Designing a nanobody against a rhodanese-like protein

An arginine stands out at this site on a rhodanese-like protein from Aerococcaceae: a long, positively charged side chain on a helix, beside a small polar loop. Every structure and outcome here is computed, and none comes from an experiment.

Target sequence: MKEISSDAFYQKIKNGEEPNVLDVRDQAAYQAGHVPGAKHFPLSQIQENMDKLDKDKHYYAICNSGRTSKQASQILSQHGFDVTNVEKGTLGYPGSLEKS

Starting nanobody: EVKLVESGGGLVQPGGSLRLSCAASGSGSSLWYMGWYRQTPGKQRDLVADIDDDGDTDYGDSVKGRFTISRDNTKNTVYLQMNSLKPEDTAVYYCYGETGSGSGYWGQGTQVTVSS

Here is the predicted structure of the unmutated complex.
């Protein structure tokens, strides 16, 4: 399973990259603060919603600690998606968060 | 729904040891992730140590080799054994737990002070 540290992930965003980010937390956590540009894609709804993802894109999965997004990454990878887990999640993310 | 209660903090001399405990109670007892974070005034909370439900652990660089995290799933409790304590370890230590649905919970914190 592919993983990236929160610091390395932040450097991609700081450097102007626009990664495809899936925030797999519940709605309240997402609305309270998420990585800029992240799309809400809760773990509880992955099976229903994965057909909305593009197998030709590279995605990054993120949650609070990296544990929930690890599970999400495993599920999506088992279904043929290209997903990298962000280790340590938003708790380890040093950048500013966006609110919805 | 989930409550986390820390204990075991206090005042200790440099080179000393403390053991922190964090007991989880409530309907969210199946926490996939538990960990310890610490915070000094004016700074962000820093990861000290974490442990997942498979028993995999990780540590902050400044505490590797000195601190050990462990978990007793029958008691829904996580422990932090802190050895060779230094003044720089002085902080409020917070327990954090995360459910399988991605909900996160924080304890109220316990003060650890390392001073001669």
């Amino acid at each position: 399973m592919k993983e990236i540290s929160s610091d390395a992930f932040y450097q991609k965003i700081k450097n102007g990259e626009e990664p495809n980010v899936l925030d797999v937390r519940d709605q309240a956590a997402y609305q309270a603060g998420h990585v800029p540009g992240a799309k809400h894609f809760p773990l509880s709804q992955i099976q229903e919603n994965m057909d909305k993802l593009d197998k030709d894109k590279h995605y990054y999965a993120i949650c609070n600690s990296g544990r929930t997004s690890k599970q999400a990454s495993q599920i999506l990878s088992q279904h043929g998606f290209d997903v990298t887990n962000v280790e340590k999640g938003t708790l380890g993310y040093p950048g500013s968060l966006e609110k919805s | 729904e989930v409550k986390l209660v820390e204990s075991g903090g206090g005042l200790v001399q440099p080179g000393g040891s403390l053991r922190l405990s964090c007991a989880a109670s409530g309907s969210g007892s199946s926490l996939w992730y538990m960990g310890w974070y610490r915070q000094t005034p004016g700074k962000q909370r820093d990861l000290v140590a974490d442990i997942d439900d498979d028993g995999d652990t990780d540590y902050g660089d400044s505490v590797k080799g000195r601190f050990t995290i462990s978990r007793d799933n029958t008691k829904n409790t996580v422990y932090l054994q802190m050895n060779s304590l230094k003044p720089e370890d002085t902080a409020v230590y917070y327990c954090y737990g995360e459910t399988g649905s991605g909900s996160g919970y924080w304890g109220q914190g316990t003060q650890v002070t390392v001073s001669s």

Numbering runs sequentially along each chain, without an antibody scheme. The arginine is target R67, and the loop includes target N64 and S65. All mutations are in the binder, and each trial builds on the best design so far.

Trial 1 is Y33F/G100V. Y33 in CDR1 rests on target S65 and R67, while G100 in CDR3 grazes target L43. The variant is predicted to perform worse than the starting design. Both positions keep their contacts, but the salt bridge from D50 to target K88 goes, and D52 replaces D53 at target R67. Neither mutation can be blamed alone.

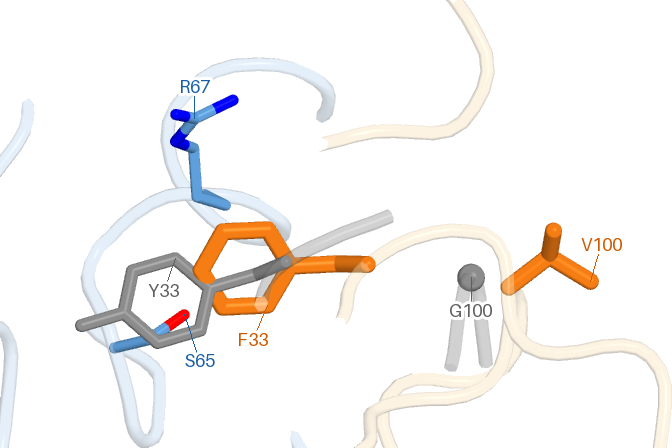
Y33F/G100V near target S65 and R67, with old side chains gray, new ones orange and target residues blue. In every panel, a dashed line is a polar contact in that particular model; the description keeps to bonds found in a majority of the models.

Trial 2 is D50G/G102R. D50 in CDR2 forms a salt bridge with target K88, and G102 in CDR3 brushes target R25 and T68. Predicted binding strength shrinks sharply. No reliable pose emerges; losing the acid or crowding the glycine's position could be responsible.

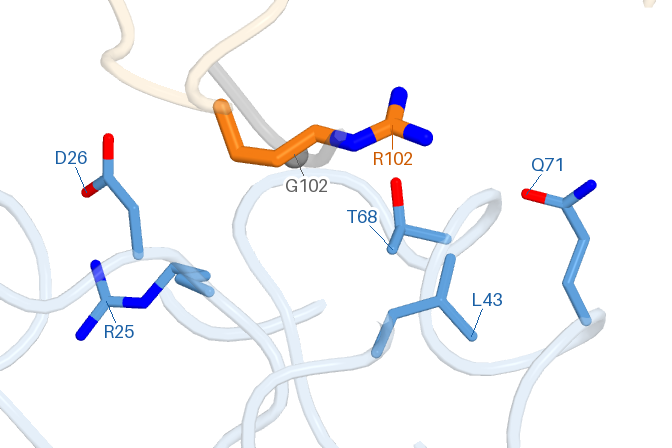
G102R with target R25, L43 and T68.

Trial 3, G104H, replaces a CDR3 glycine that lightly touches target N64. The binder likely ranks far below the starting design. Its placement becomes uncertain, perhaps because a ring needs more room than this position offers.

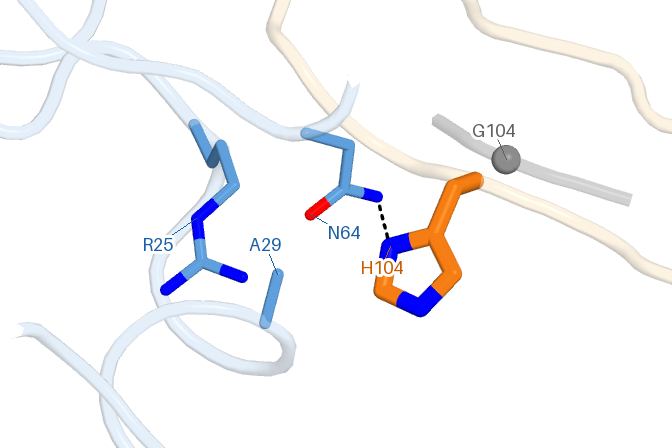
G104H with target R25, A29 and N64.

Trial 4 is W32G/Y33I. W32 in CDR1 lies against target L43, R67, T68 and Q71, and Y33 against target S65 and R67. The variant is expected to perform on par with the starting design, which stays in place. G32 makes no lasting contact, and I33 keeps only target R67. New salt bridges from D50 and D52 to that arginine may offset the lost packing.

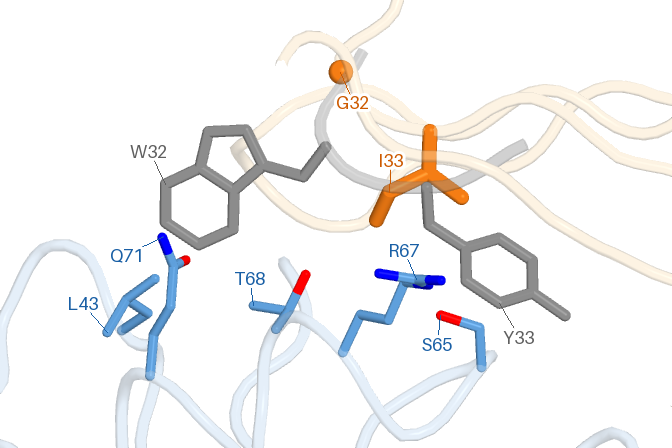
W32G/Y33I with target L43, S65, R67, T68 and Q71.

Trial 5, E98D, shortens a CDR3 acid that hydrogen-bonds to target S65 and T68. Predicted affinity increases, making this the best design so far. D98 bonds to target N64 instead, and the pose shifts: framework Q44 meets target P94, while D50 leaves target K88 to join D52 at target R67. The gain may come from this resettling.

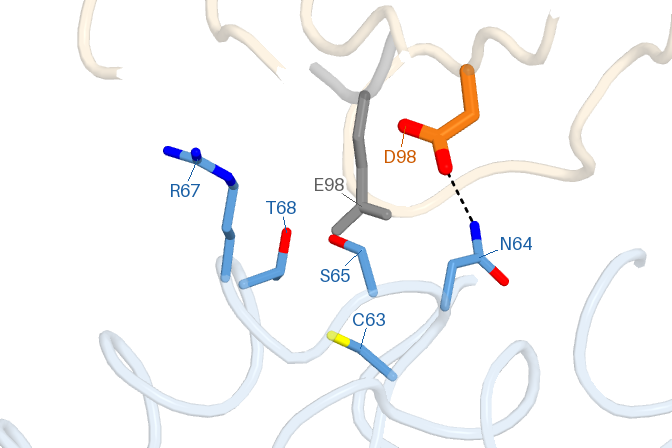
E98D with target N64, S65 and T68.

Trial 6 is W32A/M34R, both in CDR1. W32 now leans on target R67, and M34 has no regular contact. In the prediction, the variant performs worse than the best design so far. Neither new residue holds the target, and Y33 loses target S65. Since removing W32 was tolerated earlier, R34 may be disturbing the fold, though it is not tested alone.

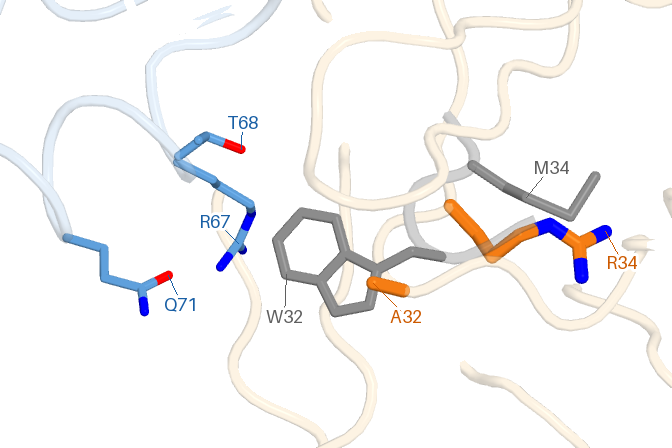
W32A/M34R with target R67, T68 and Q71.

Trial 7 is D50N/G102N. D50 pairs with target R67, and the G102 backbone hydrogen-bonds to target N64. Modelled binding strength falls steeply. N50 loses the arginine, as might be expected of an uncharged amide, and N102 only skims target R25, D26, A29 and N64. Either loss could matter.

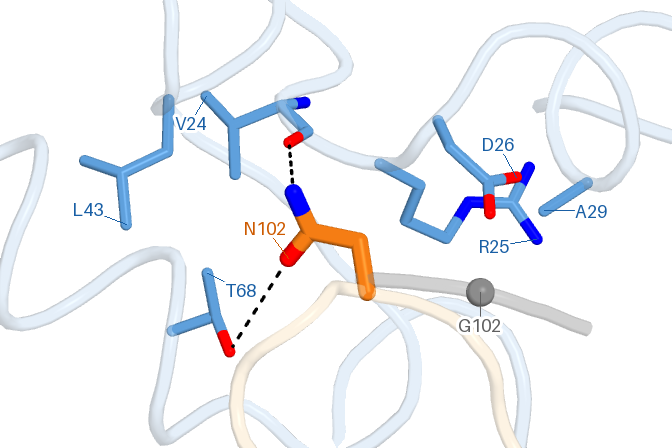
G102N with target R25, D26 and A29.

Trial 8 is G28S/D58R. G28 in CDR1 makes no stable contact, and D58 in CDR2 forms a salt bridge with target K88. The binder likely ranks above the best design so far, and both mutations carry forward. S28 stays off the target. R58 hydrogen-bonds to the side chain and backbone of target S65 and lies against target R67, while Q44 gains a bond to the target L91 backbone. These contacts apparently outweigh the repulsion between arginines.

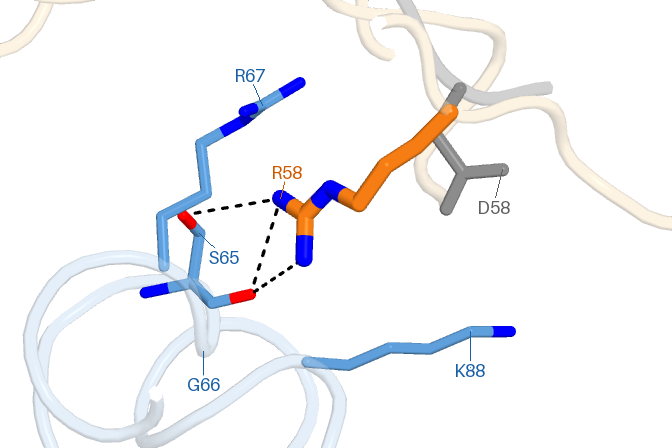
D58R with target S65, R67 and K88.

Trial 9 is Y33R/Y96K. Y33 hydrogen-bonds to target S65 and rests on target R67; Y96 in CDR3 bonds to target N64 and covers target L91. The variant is predicted to perform far worse than the best design so far. It has no dependable pose, plausibly because flexible, positive side chains replace packing rings near the target's arginine.

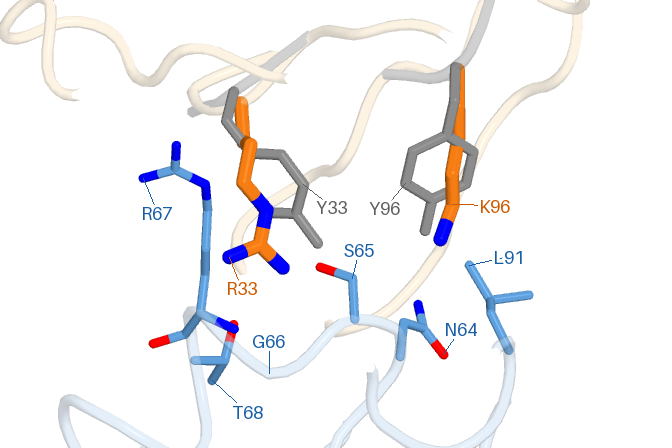
Y33R/Y96K laid onto the earlier design's pose, with target N64, S65, R67 and L91.

Trial 10 is S101D/G102L, both in CDR3. The S101 backbone bonds to that of target D26, and the G102 backbone to target N64. Computed affinity decreases greatly. D101 puts a negative charge beside target D26, and although L102 packs against target V24, R25, L43 and T68, hydrogen bonds from R58, D98 and G100 disappear. Repulsion and crowding may both contribute.

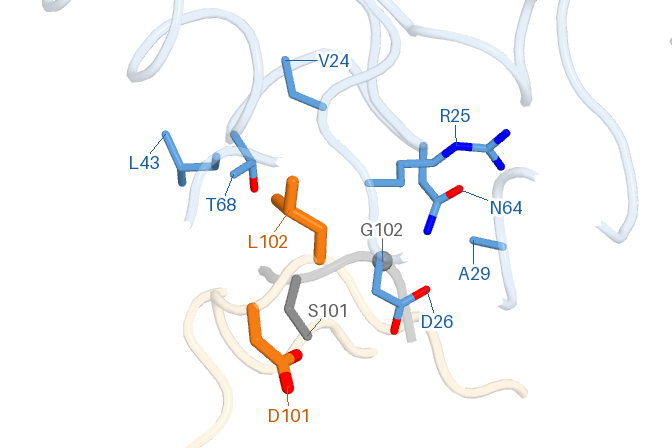
S101D/G102L with target V24, R25, D26, L43 and T68.

Trial 11, R58D, reverts the arginine that contacts target S65 and R67. The variant is expected to perform far worse than the best design so far. D58 hardly reaches target R67, and Q44 loses its bonds to the target L91 and Y93 backbone. Because S28 remains, this isolates the value of R58, probably its reach and hydrogen-bond donors.

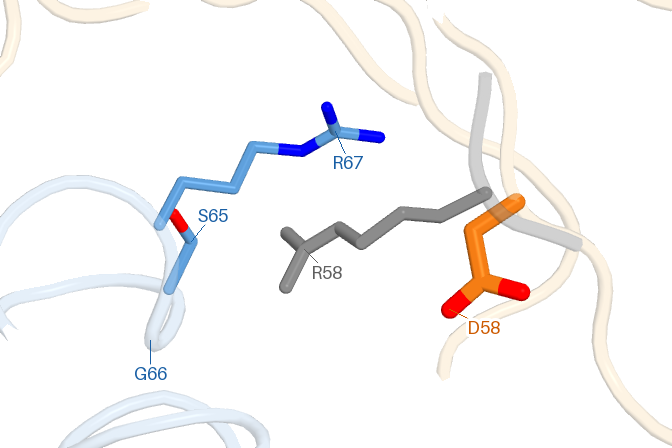
R58D with target S65, G66 and R67.

Trial 12 is T57L/R58Y. T57 in CDR2 grazes target R67, while R58 lies along it and bonds to target S65. Predicted binding strength shrinks sharply. L57 and Y58 make only glancing contacts, and the bonds to target S65 vanish, suggesting that bulk cannot replace arginine's donors.

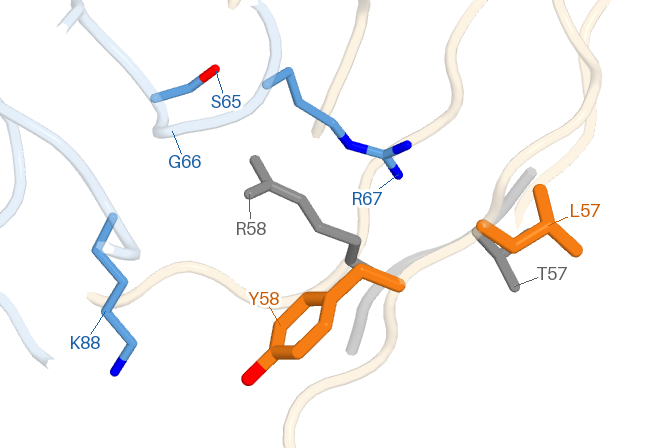
T57L/R58Y with target S65, R67 and K88.

Trial 13, G104S, changes the glycine that brushes target N64. The binder likely ranks alongside the best design so far, and the mutation is not kept. S104 makes the same light contact, although Y96 loses its bond to target N64. A small side chain seems to fit where histidine does not.

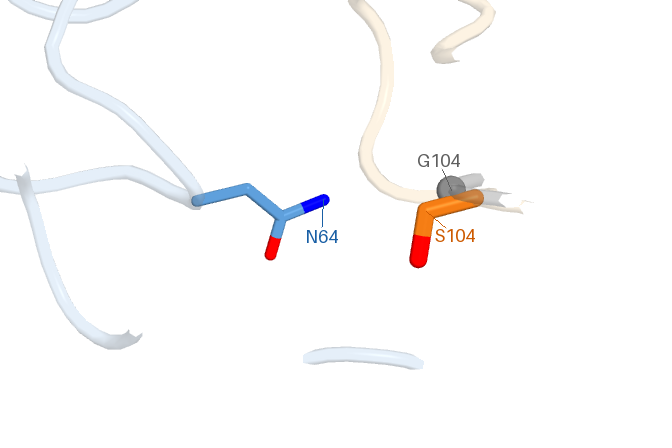
G104S with target N64.

Trial 14 is Y96K/G104E. Y96 contacts target N64 and L91, and G104 sits at the edge of target N64. The variant is predicted to perform far worse than the best design so far. No convincing pose forms. Lost aromatic packing and a larger residue at position 104 are both plausible causes.

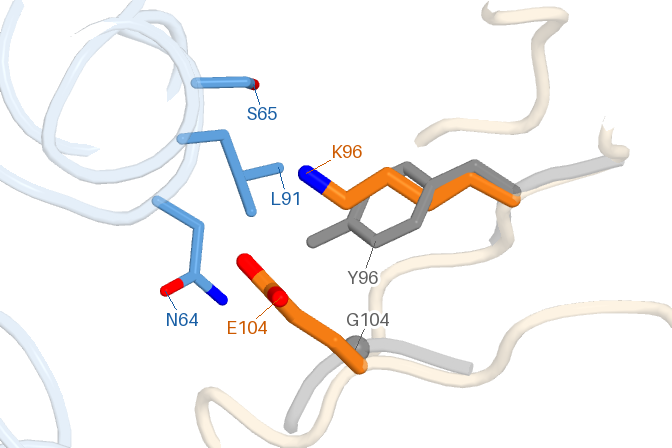
Y96K/G104E laid onto the earlier design's pose, with target N64, S65 and L91.

Trial 15 is Y33I/T57A. Y33 touches target S65 and R67, and T57 skims that arginine. Predicted affinity decreases. A57 keeps its faint contact and I33 retains target R67, but both position 33 and R58 lose a bond to target S65. Those losses may explain why I33 is tolerated in trial 4 but this variant slips.

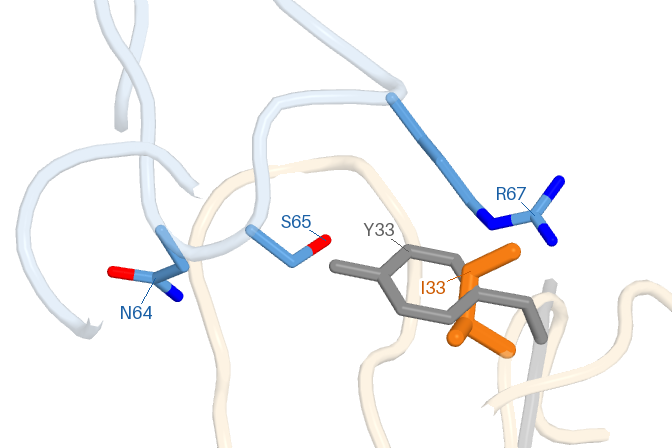
Y33I with target N64, S65 and R67.

Trial 16 is D53T/D98E. D53 in CDR2 now has no persistent contact, and D98 bonds to target N64. The variant is predicted to outperform the best design so far and takes its place. T53 stays off the target, while the restored E98 bonds to the backbones and side chains of target S65 and T68. Y33 trades target S65 for Q71, and R58 gains the target E87 backbone. The preferred acid length may depend on its neighbours, though T53 could also contribute.

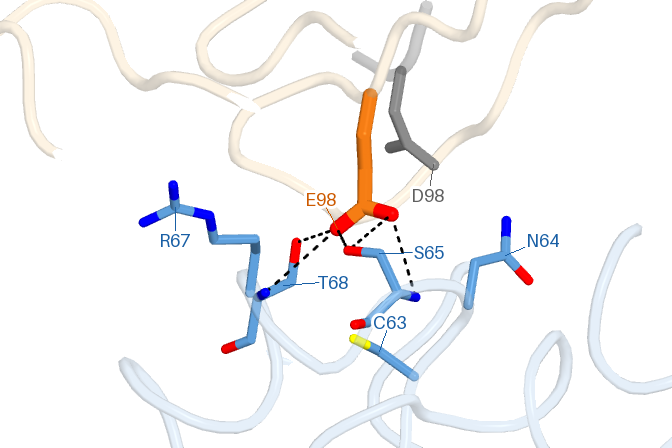
D98E with target N64, S65 and T68.

Trial 17 is Y33L/G102W. Y33 rests on target R67 and bonds to target Q71; G102 brushes target R25, N64 and T68. Modelled binding strength drops heavily. L33 keeps only the arginine. W102 packs against target L43 and T68, but E98 loses its bonds to target S65, suggesting that the added bulk displaces the loop.

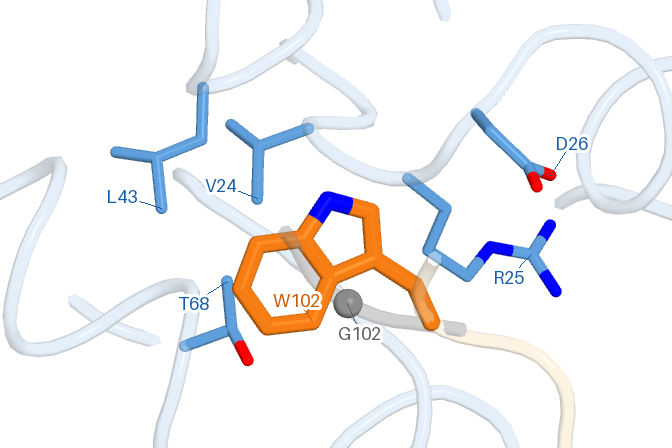
G102W with target R25, L43 and T68.

Trial 18, D50Y, replaces an acid that packs against target R67 and forms a salt bridge with it. The binder likely ranks far below the best design so far. No trustworthy pose remains, probably because tyrosine removes the charge pairing and adds bulk.

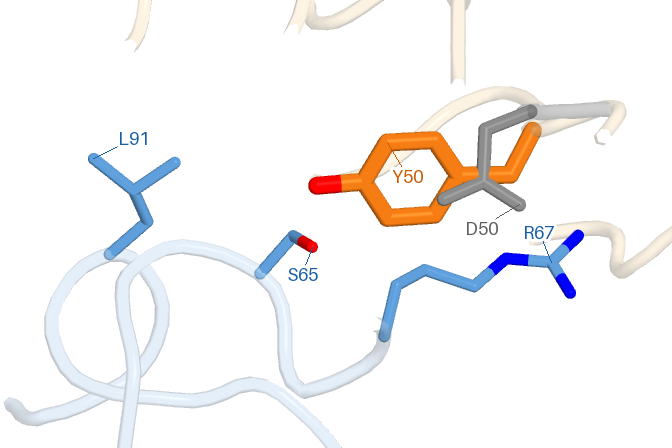
D50Y laid onto the earlier design's pose, with target S65, R67 and L91.

The best design overall comes from trial 16 and differs from the start by G28S/D53T/D58R. It is predicted to bind far better, with a confidently modelled interface.

Final nanobody: EVKLVESGGGLVQPGGSLRLSCAASGSSSSLWYMGWYRQTPGKQRDLVADIDTDGDTRYGDSVKGRFTISRDNTKNTVYLQMNSLKPEDTAVYYCYGETGSGSGYWGQGTQVTVSS

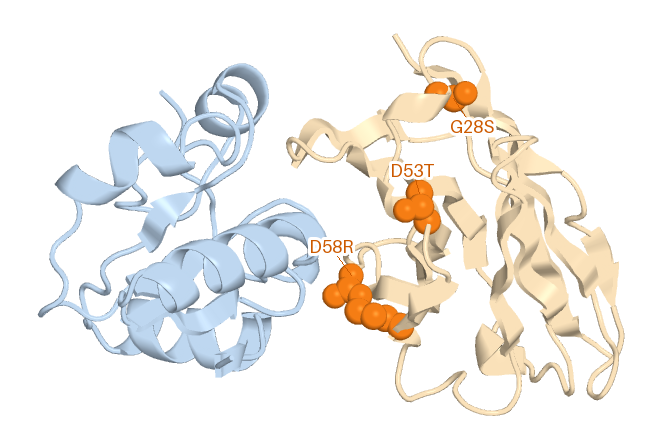
The final complex, with the target pale blue, the binder pale orange and side chains that differ from the start as orange spheres.

For this target, the predictions favor acids around target R67, supplied by binder D50 and D56, with Y33 packed alongside. They favor an arginine at binder position 58, bonding to the target S65 and E87 backbone, and an acid at 98, with glutamate reaching target S65 and T68 in the best design. Binder Y37, Y96 and W106 give target L91 an aromatic cover, while Q44 bonds to the nearby backbone and S103 to target D26.

The predictions favor keeping glycine at binder position 102 and glycine or serine at 104. They disfavor replacing D50 or R58 and, on the evidence of paired mutations only, enlarging 102, placing an acid at 101, or swapping Y33 and Y96 for positive side chains.